# Shaping a minibinder for a RyR domain protein

A lone histidine sits among the charged and nonpolar side chains of the binding site on this target, a RyR domain protein. Its ring can both pack against a partner and form hydrogen bonds. Facing the site is a helical minibinder of 63 residues. Every structure and binding outcome described here is computed, not measured.

Target sequence: MLKKDLELDRRWQQLRLRLGEQIGRRPKDLNAILFLIGVQELGQGRRTFSKEEKQDLMHIAICKVLSYAGYYELEGLDEQGWPHWKMVNPLPHFDLLEQEKLLKMQVLDYFEQEMGWVFVG

Starting binder: MEFELTEEDFEKFKKHGYFYLFLAIANLSPEERRKVYKQLEENGLDDFLDKFYEDLDEFFEEE

Computed backbone of the complex, before any changes:
């Protein structure tokens, strides 16, 4: 039942190891990796983000990774360069474990598609 | 479409982390998301977010 869960876990650990090598420290958890994706998608490099901006970074990260599964589409950038996303399919009613697995799968897809990284499950 | 958070939702945020919150509000407009965050703050239920922000600041120490 769990061959795909083992594949996901192996790919996830490879991602964490590779991020640790690239950044010099491993992200604590899925939330930290989502934040990194948000910063990358904003494309403004390293800067101080306000509390409200951090909330928005998490949102654009969620939308970006879920776009690979067809739930969101990019509408465009606003005047300040922030991407705006539109839900184009409703999210399924998943329990928390399924939601975490979905997000992990989409995060792995993000790094494979955007960075050309390869993860072997 | 109004989104309403329950006490059960807050316990899930505390126990399972912040992605549940971010995913739960992902379909809301920016104004609606701001309302959710404001409601959390007004009810004293945003401690887990403050911890998250602190961890992020520490992770990016050069700031």
């Amino acid at each position: 039942m769990l061959k795909k869960d083992l594949e996901l876990d192996r790919r996830w650990q490879q991602l964490r190891l590779r991020l640790g090598e690239q950044i010099g420290r491993r992200p604590k958890d899925l939330n930290a990796i989502l934040f990194l994706i948000g910063v990358q998608e904003l494309g403004q490099g390293r800067r101080t983000f306000s509390k409200e901006e951090k909330q928005d970074l998490m949102h654009i990260a969620i939308c970006k990774v879920l776009s690979y599964a067809g739930y969101y589409e990019l509408e465009g950038l606003d005047e300040q360069g922030w991407p705006h996303w539109k839900m184009v399919n409703p999210l399924p009613h998943f329990d928390l474990l399924e939601q975490e697995k979905l997000l992990k799968m989409q995060v792995l897809d993000y790094f494979e598609q955007e960075m050309g990284w390869v993860f072997v499950g | 479409m109004e989104f309403e958070l329950t006490e059960e939702d807050f316990e899930k945020f505390k126990k399972h982390g912040y992605f549940y919150l971010f995913l739960a509000i992902a379909n809301l407009s920016p104004e609606e998301r701001r309302k959710v965050y404001k409601q959390l703050e007004e009810n004293g239920l945003d401690d887990f977010l403050d911890k998250f922000y602190e961890d992020l600041d520490e992770f990016f120490e050069e700031e």

Each variant is made from the running best, initially the starting binder, and compared with it. Residues belong to the binder unless identified as the target's.

## Y18N

Does helix 2 need a ring at position 18? Apparently not, since Y18N ranks about the same and is not kept. Tyr18 rests against target Asn31, which Asn18 only grazes, so that packing seems to contribute little.

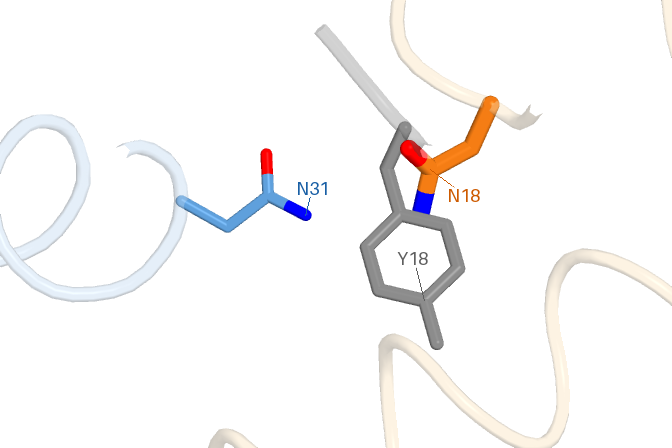
Y18N beside target Asn31, with the old side chain gray, the new one orange and target residues blue. Here and below, any dashes link polar atoms that lie close in one sampled model; a bond that most other predictions lack is treated as absent in the text.

## H16R/Y18K/Y53E

What if three rings, in helices 1, 2 and 4, become charged side chains? H16R/Y18K/Y53E ranks far worse. Originally His16 meets target Leu96, Tyr18 meets target Asn31, and Tyr53 lies against target Lys51 and Lys54 while hydrogen-bonding to target Gln55. The variant has no reliable placement, and no single swap can be blamed.

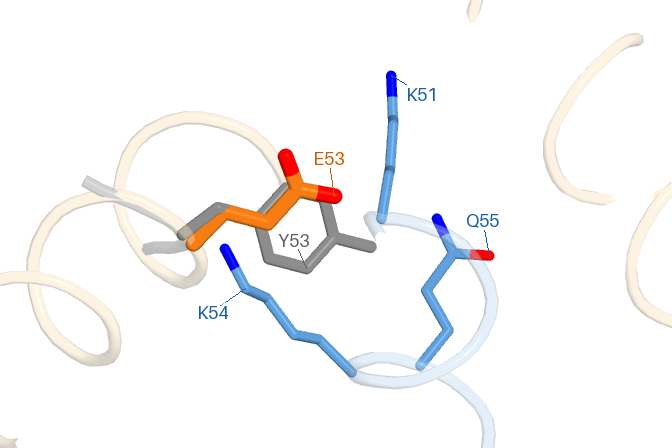
Y53E with target Lys51, Lys54 and Gln55.

## R33N

Can asparagine stand in for Arg33 in helix 3? R33N is far less likely to bind, by the model. Arg33 packs against the site's histidine, target His59, and hydrogen-bonds to it. Asparagine may be too short to do this, though the variant's position is too uncertain to tell.

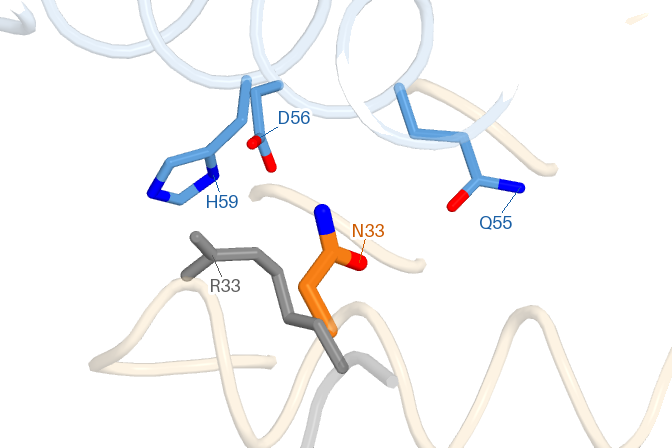
R33N with target Gln55, Asp56 and His59.

## A26T/Y37H/E63Y

How do swaps in a loop, helix 3 and the tail fare together? A26T/Y37H/E63Y underperforms in silico. Beforehand, Ala26 has a backbone hydrogen bond with target Tyr72, Tyr37 leans on target Gln55, and Glu63 pairs with target Arg46. No dependable complex emerges afterward, leaving the cause unresolved.

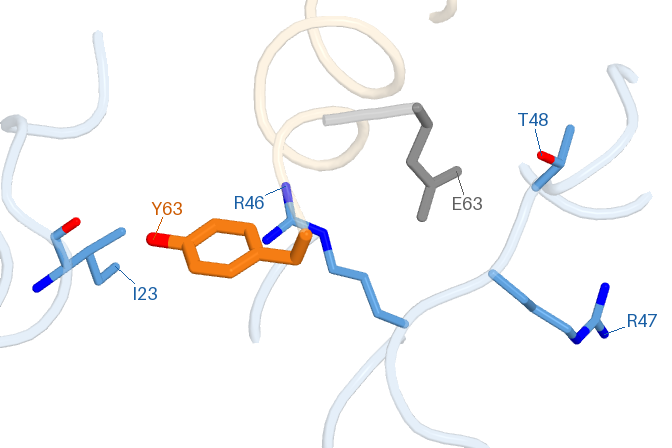
E63Y, with the variant overlaid on the earlier design's pose, near target Ile23, Arg46, Arg47 and Thr48.

## F59Y

What does a hydroxyl on Phe59 in helix 4 do? F59Y leaves the ranking essentially unchanged and is set aside. Both rings nestle among target Ile23, Arg25, Pro27 and Leu36. Tyrosine adds target Ala32 but loses a backbone hydrogen bond with target Arg25, so gains and losses may cancel.

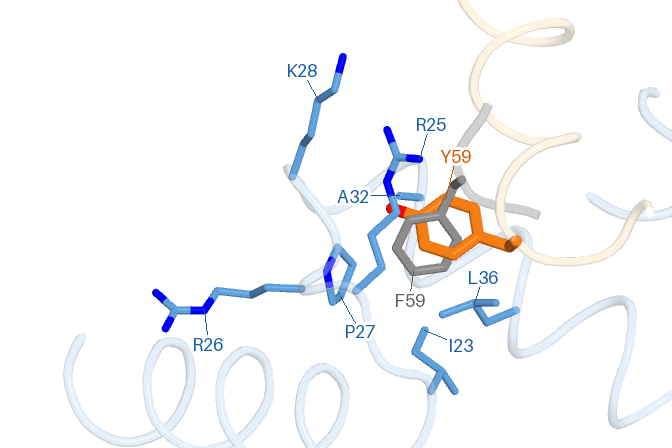
F59Y among target Ile23, Arg25, Pro27, Ala32 and Leu36.

## R33T

Would threonine suit position 33? R33T is predicted to destabilize the complex greatly. Arginine's hold on target His59 gives way to an uncertain arrangement. With two short, neutral replacements faring alike, length, positive charge or both probably matter here.

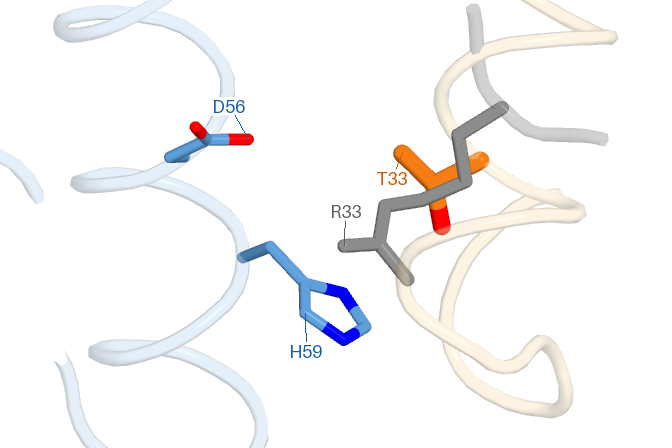
R33T with target Asp56 and His59.

## A26K

What happens when lysine replaces Ala26, in the loop after helix 2? A26K ranks far worse. Alanine sits close enough for a backbone hydrogen bond with target Tyr72, whereas the lysine variant cannot be placed with confidence. A long, charged side chain may not fit so near the target.

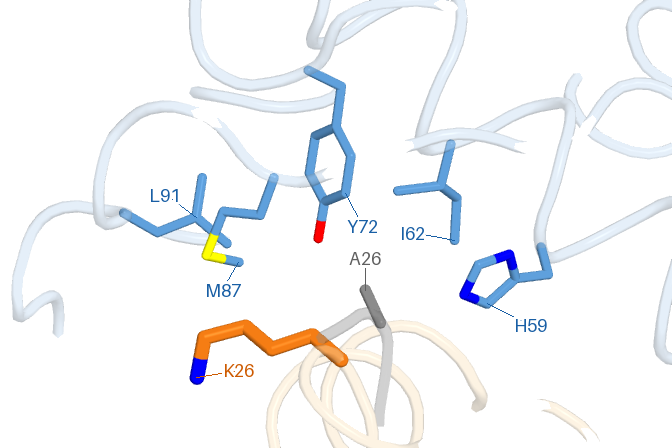
A26K with target His59, Ile62, Tyr72, Met87 and Leu91.

## Y37F

Does the hydroxyl of Tyr37 in helix 3 matter? Y37F, which removes it, outperforms in silico and becomes the running best. Either ring lies on target Gln55, but now Phe22 also packs against that glutamine and Arg34 hydrogen-bonds to it. The plainer ring may let these neighbors settle closer, outweighing a lost salt bridge between Asp50 and target Lys51.

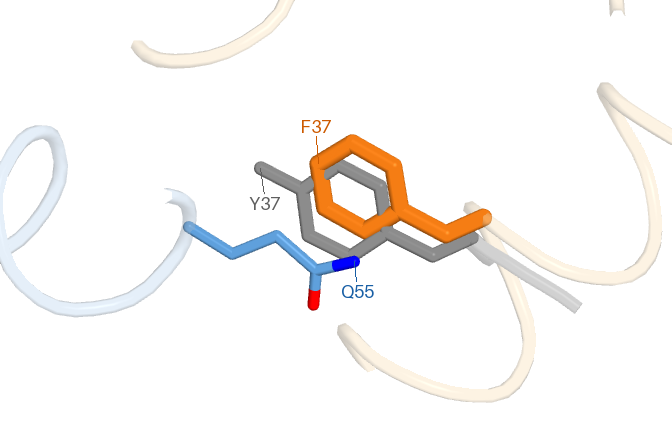
Y37F beside target Gln55.

## Y53T

Can threonine do the job of Tyr53 in helix 4? By the model, Y53T is much less likely to bind. Tyrosine spreads its ring against target Lys51 and Lys54 and hydrogen-bonds to target Gln55. Threonine keeps a hydroxyl but probably lacks the surface and reach, and the variant finds no convincing pose.

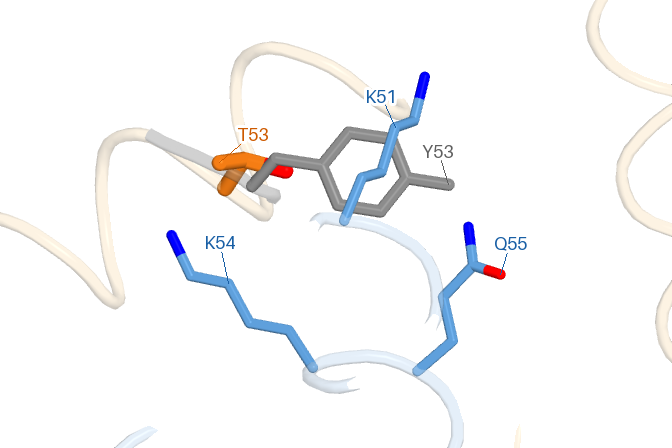
Y53T with target Lys51, Lys54 and Gln55.

## L23M

How does flexible methionine compare with Leu23 in helix 2? L23M performs about equally in silico, so leucine stays. Both touch target Gln99 and Leu103, and methionine also reaches target Leu66. An extra nonpolar contact does not necessarily improve a design.

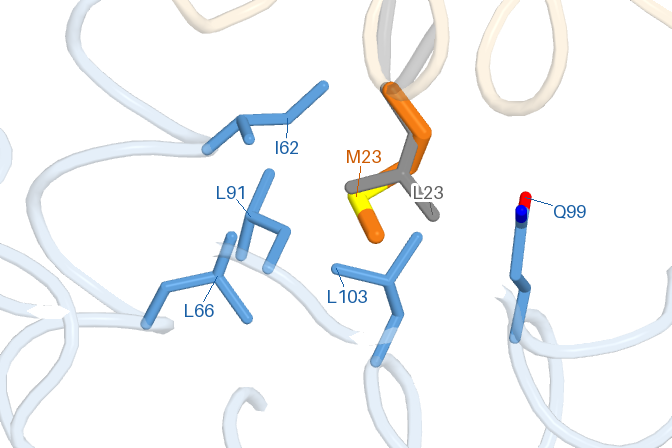
L23M with target Leu66, Gln99 and Leu103.

## F60Y

What does a hydroxyl do at position 60, late in helix 4? F60Y is predicted to stabilize the complex and is carried forward. Tyr60 retains phenylalanine's packing against target Phe35, Val39 and Arg46, along with the backbone hydrogen bond to that arginine. It also reaches target Phe49, suggesting that the longer side chain fills this partly aromatic patch more fully.

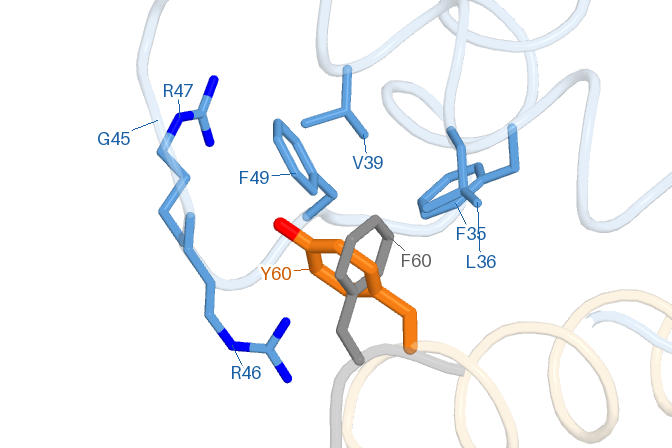
F60Y among target Phe35, Val39, Arg46 and Phe49.

## R34H

Can histidine take over from Arg34 in helix 3? R34H ranks worse. Arginine forms salt bridges with target Glu52 and Asp56 and a hydrogen bond with target Gln55. Histidine still touches both acids and hydrogen-bonds to the aspartate, but it is mostly neutral, and the missing salt bridges plausibly explain the drop.

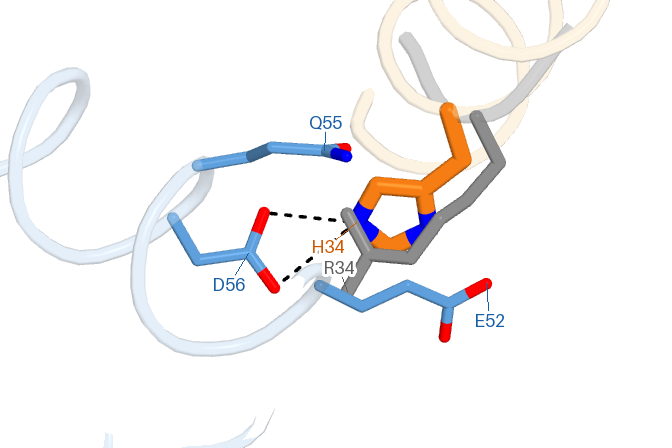
R34H with target Glu52, Gln55 and Asp56.

## A26V/Y60F/E63Q

What comes of valine at 26, phenylalanine back at 60 and a terminal glutamine? A26V/Y60F/E63Q underperforms badly in silico. Val26 trades the backbone hydrogen bond with target Tyr72 for packing. Phe60 touches target Phe35 and Leu36 but gives up target Val39, Arg46 and Phe49, while position 63 has little contact either way. The first two swaps are the likelier causes, though their effects cannot be separated.

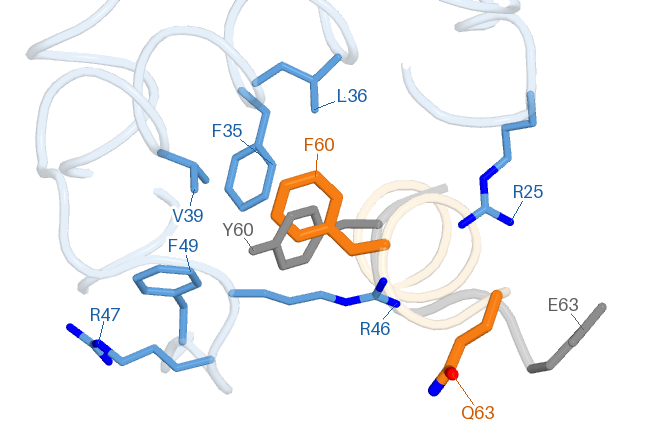
Y60F/E63Q with target Phe35, Leu36, Val39, Arg46 and Phe49.

## A26I

How does isoleucine at 26 fare as the only swap? A26I is less likely to bind, by the model. It packs against target Ile62, Cys63 and Tyr72, but alanine's backbone hydrogen bond disappears, as does the hydrogen bond from Arg33 to target His59. The added bulk seems to disturb more than it contributes.

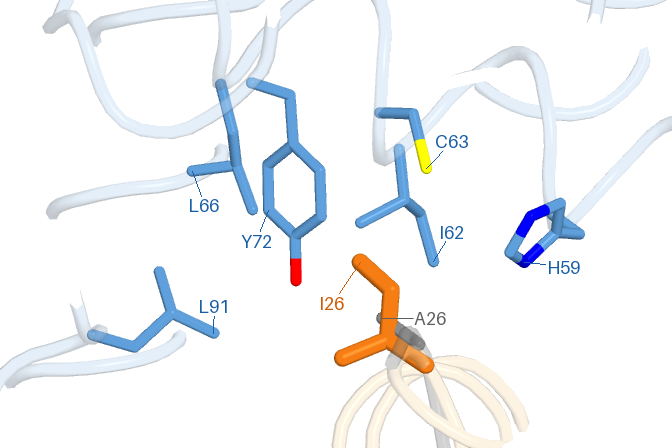
A26I with target His59, Ile62, Cys63 and Tyr72.

## F19I/R34Y/L56T

What if helices 2, 3 and 4 each take a swap? F19I/R34Y/L56T ranks far worse. Phe19 spans target Leu30, Leu96, Glu100 and Leu103, whereas Ile19 meets only target Asn31. Tyr34 still touches target Glu52 but forms no salt bridges. Thr56 keeps leucine's neighbors, target Phe35 and Lys54, and adds a hydrogen bond to the lysine. The losses at 19 and 34 could both contribute.

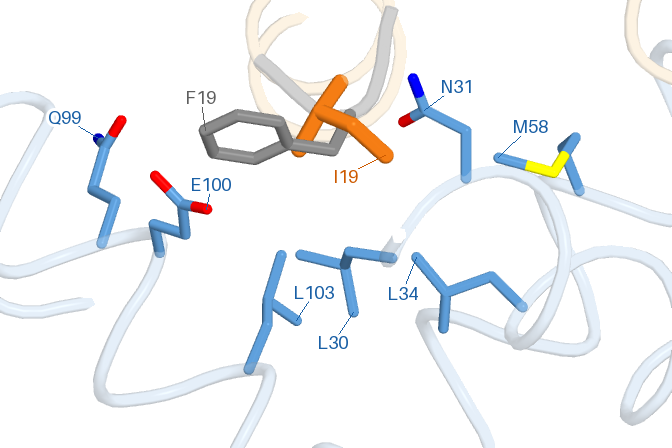
F19I with target Leu30, Asn31, Glu100 and Leu103.

## H16Y/E62G/E63Q

How does a tyrosine in helix 1 combine with a less acidic tail? H16Y/E62G/E63Q ranks better, and all three swaps join the running best. Tyr16 sits on target Leu96 as histidine did, and Phe19 gains target Gln99. Gly62 gives up a salt bridge with target Arg25, and position 63 still has no lasting contact. These contacts do not clearly explain the gain or single out a swap.

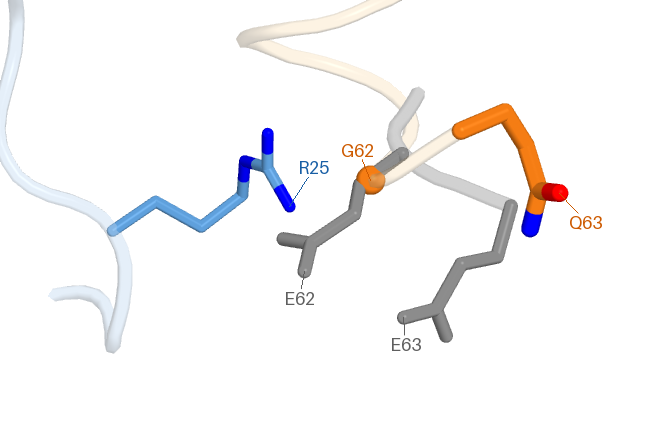
E62G/E63Q near target Arg25.

## F22L/Y60F/E61N

What follows from leucine at 22, in helix 2, with two swaps late in helix 4? F22L/Y60F/E61N is predicted to destabilize the complex severely. Leu22 keeps target Met58 and Ile62 but loses target Gln55. This time Phe60 retains tyrosine's contacts, and position 61 only brushes the target before and after. Losing the ring at 22 may matter, but that swap is not tested alone.

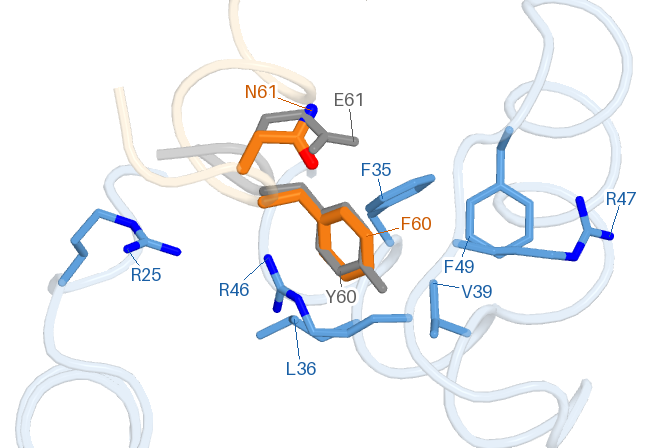
Y60F/E61N with target Arg25, Phe35, Val39, Arg46 and Phe49.

## F37Y

What does restoring the hydroxyl at 37 do in this background? F37Y underperforms in silico. The ring still rests on target Gln55, but Phe22 loses its contact with that glutamine. This mirrors Y37F and supports the idea that position 37 acts through its neighbors.

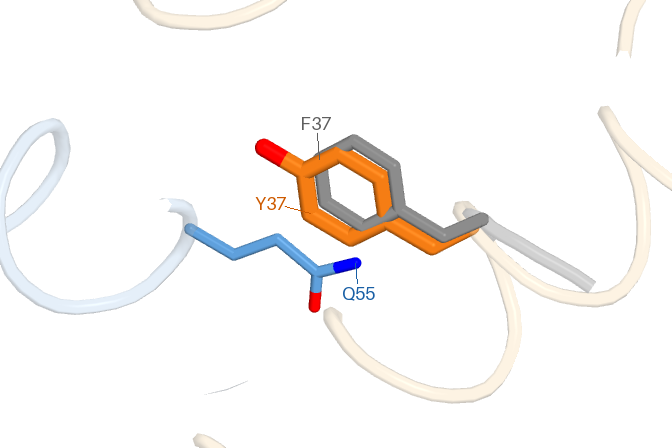
F37Y beside target Gln55.

## A26I in the Tyr16 background

How does isoleucine at 26 fare now that helix 1 and the tail have changed? A26I again ranks worse. Packing against target Ile62, Cys63 and Tyr72 replaces the backbone hydrogen bond, and Arg33 once more loses its hydrogen bond to target His59. The repetition strengthens the case for a small residue here.

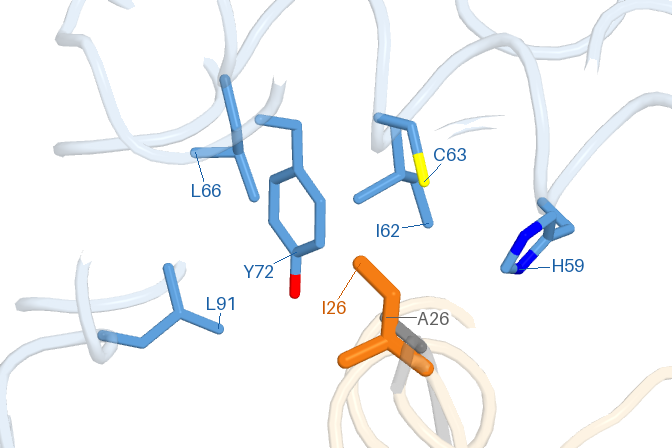
A26I among target His59, Ile62, Cys63 and Tyr72.

## The design with H16Y/Y37F/F60Y/E62G/E63Q

The overall best carries these five swaps and ranks far better than the starting binder.

Final binder: MEFELTEEDFEKFKKYGYFYLFLAIANLSPEERRKVFKQLEENGLDDFLDKFYEDLDEFYEGQ

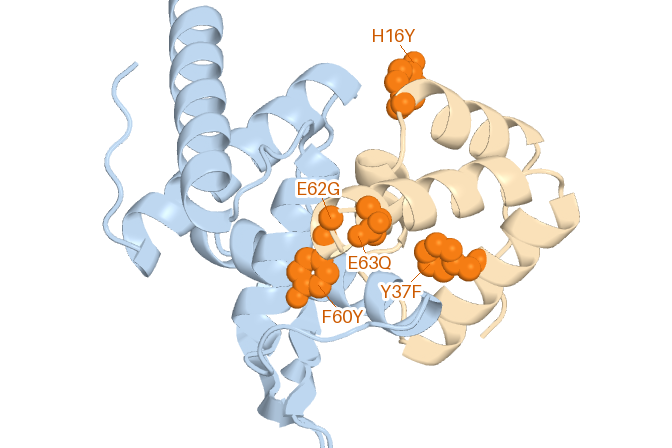
The final complex, with the target pale blue, the binder pale orange and side chains that differ from the start as orange spheres.

## What this target wants from a binder

The predictions favor aromatic side chains across the interface. Phe19 covers target Leu30 and Leu103, and Phe22 spans target Gln55, Met58 and Ile62, though the evidence for both comes from combined swaps. Single swaps support Tyr53 against target Lys51 and Lys54, phenylalanine over tyrosine at 37 beside target Gln55, and tyrosine over phenylalanine at 60 near target Phe49.

They also favor two long, positive side chains on helix 3: Arg33 for target His59 and Asp56, and Arg34 for target Glu52 and Asp56. Positions 18, 23 and 59 tolerate the single swaps tried, and the last two residues need not be acidic.

By the model, the changes to avoid are shortening either arginine, removing the ring at 53, and putting a bulky or charged side chain in place of Ala26 beside target Tyr72, even when it adds packing.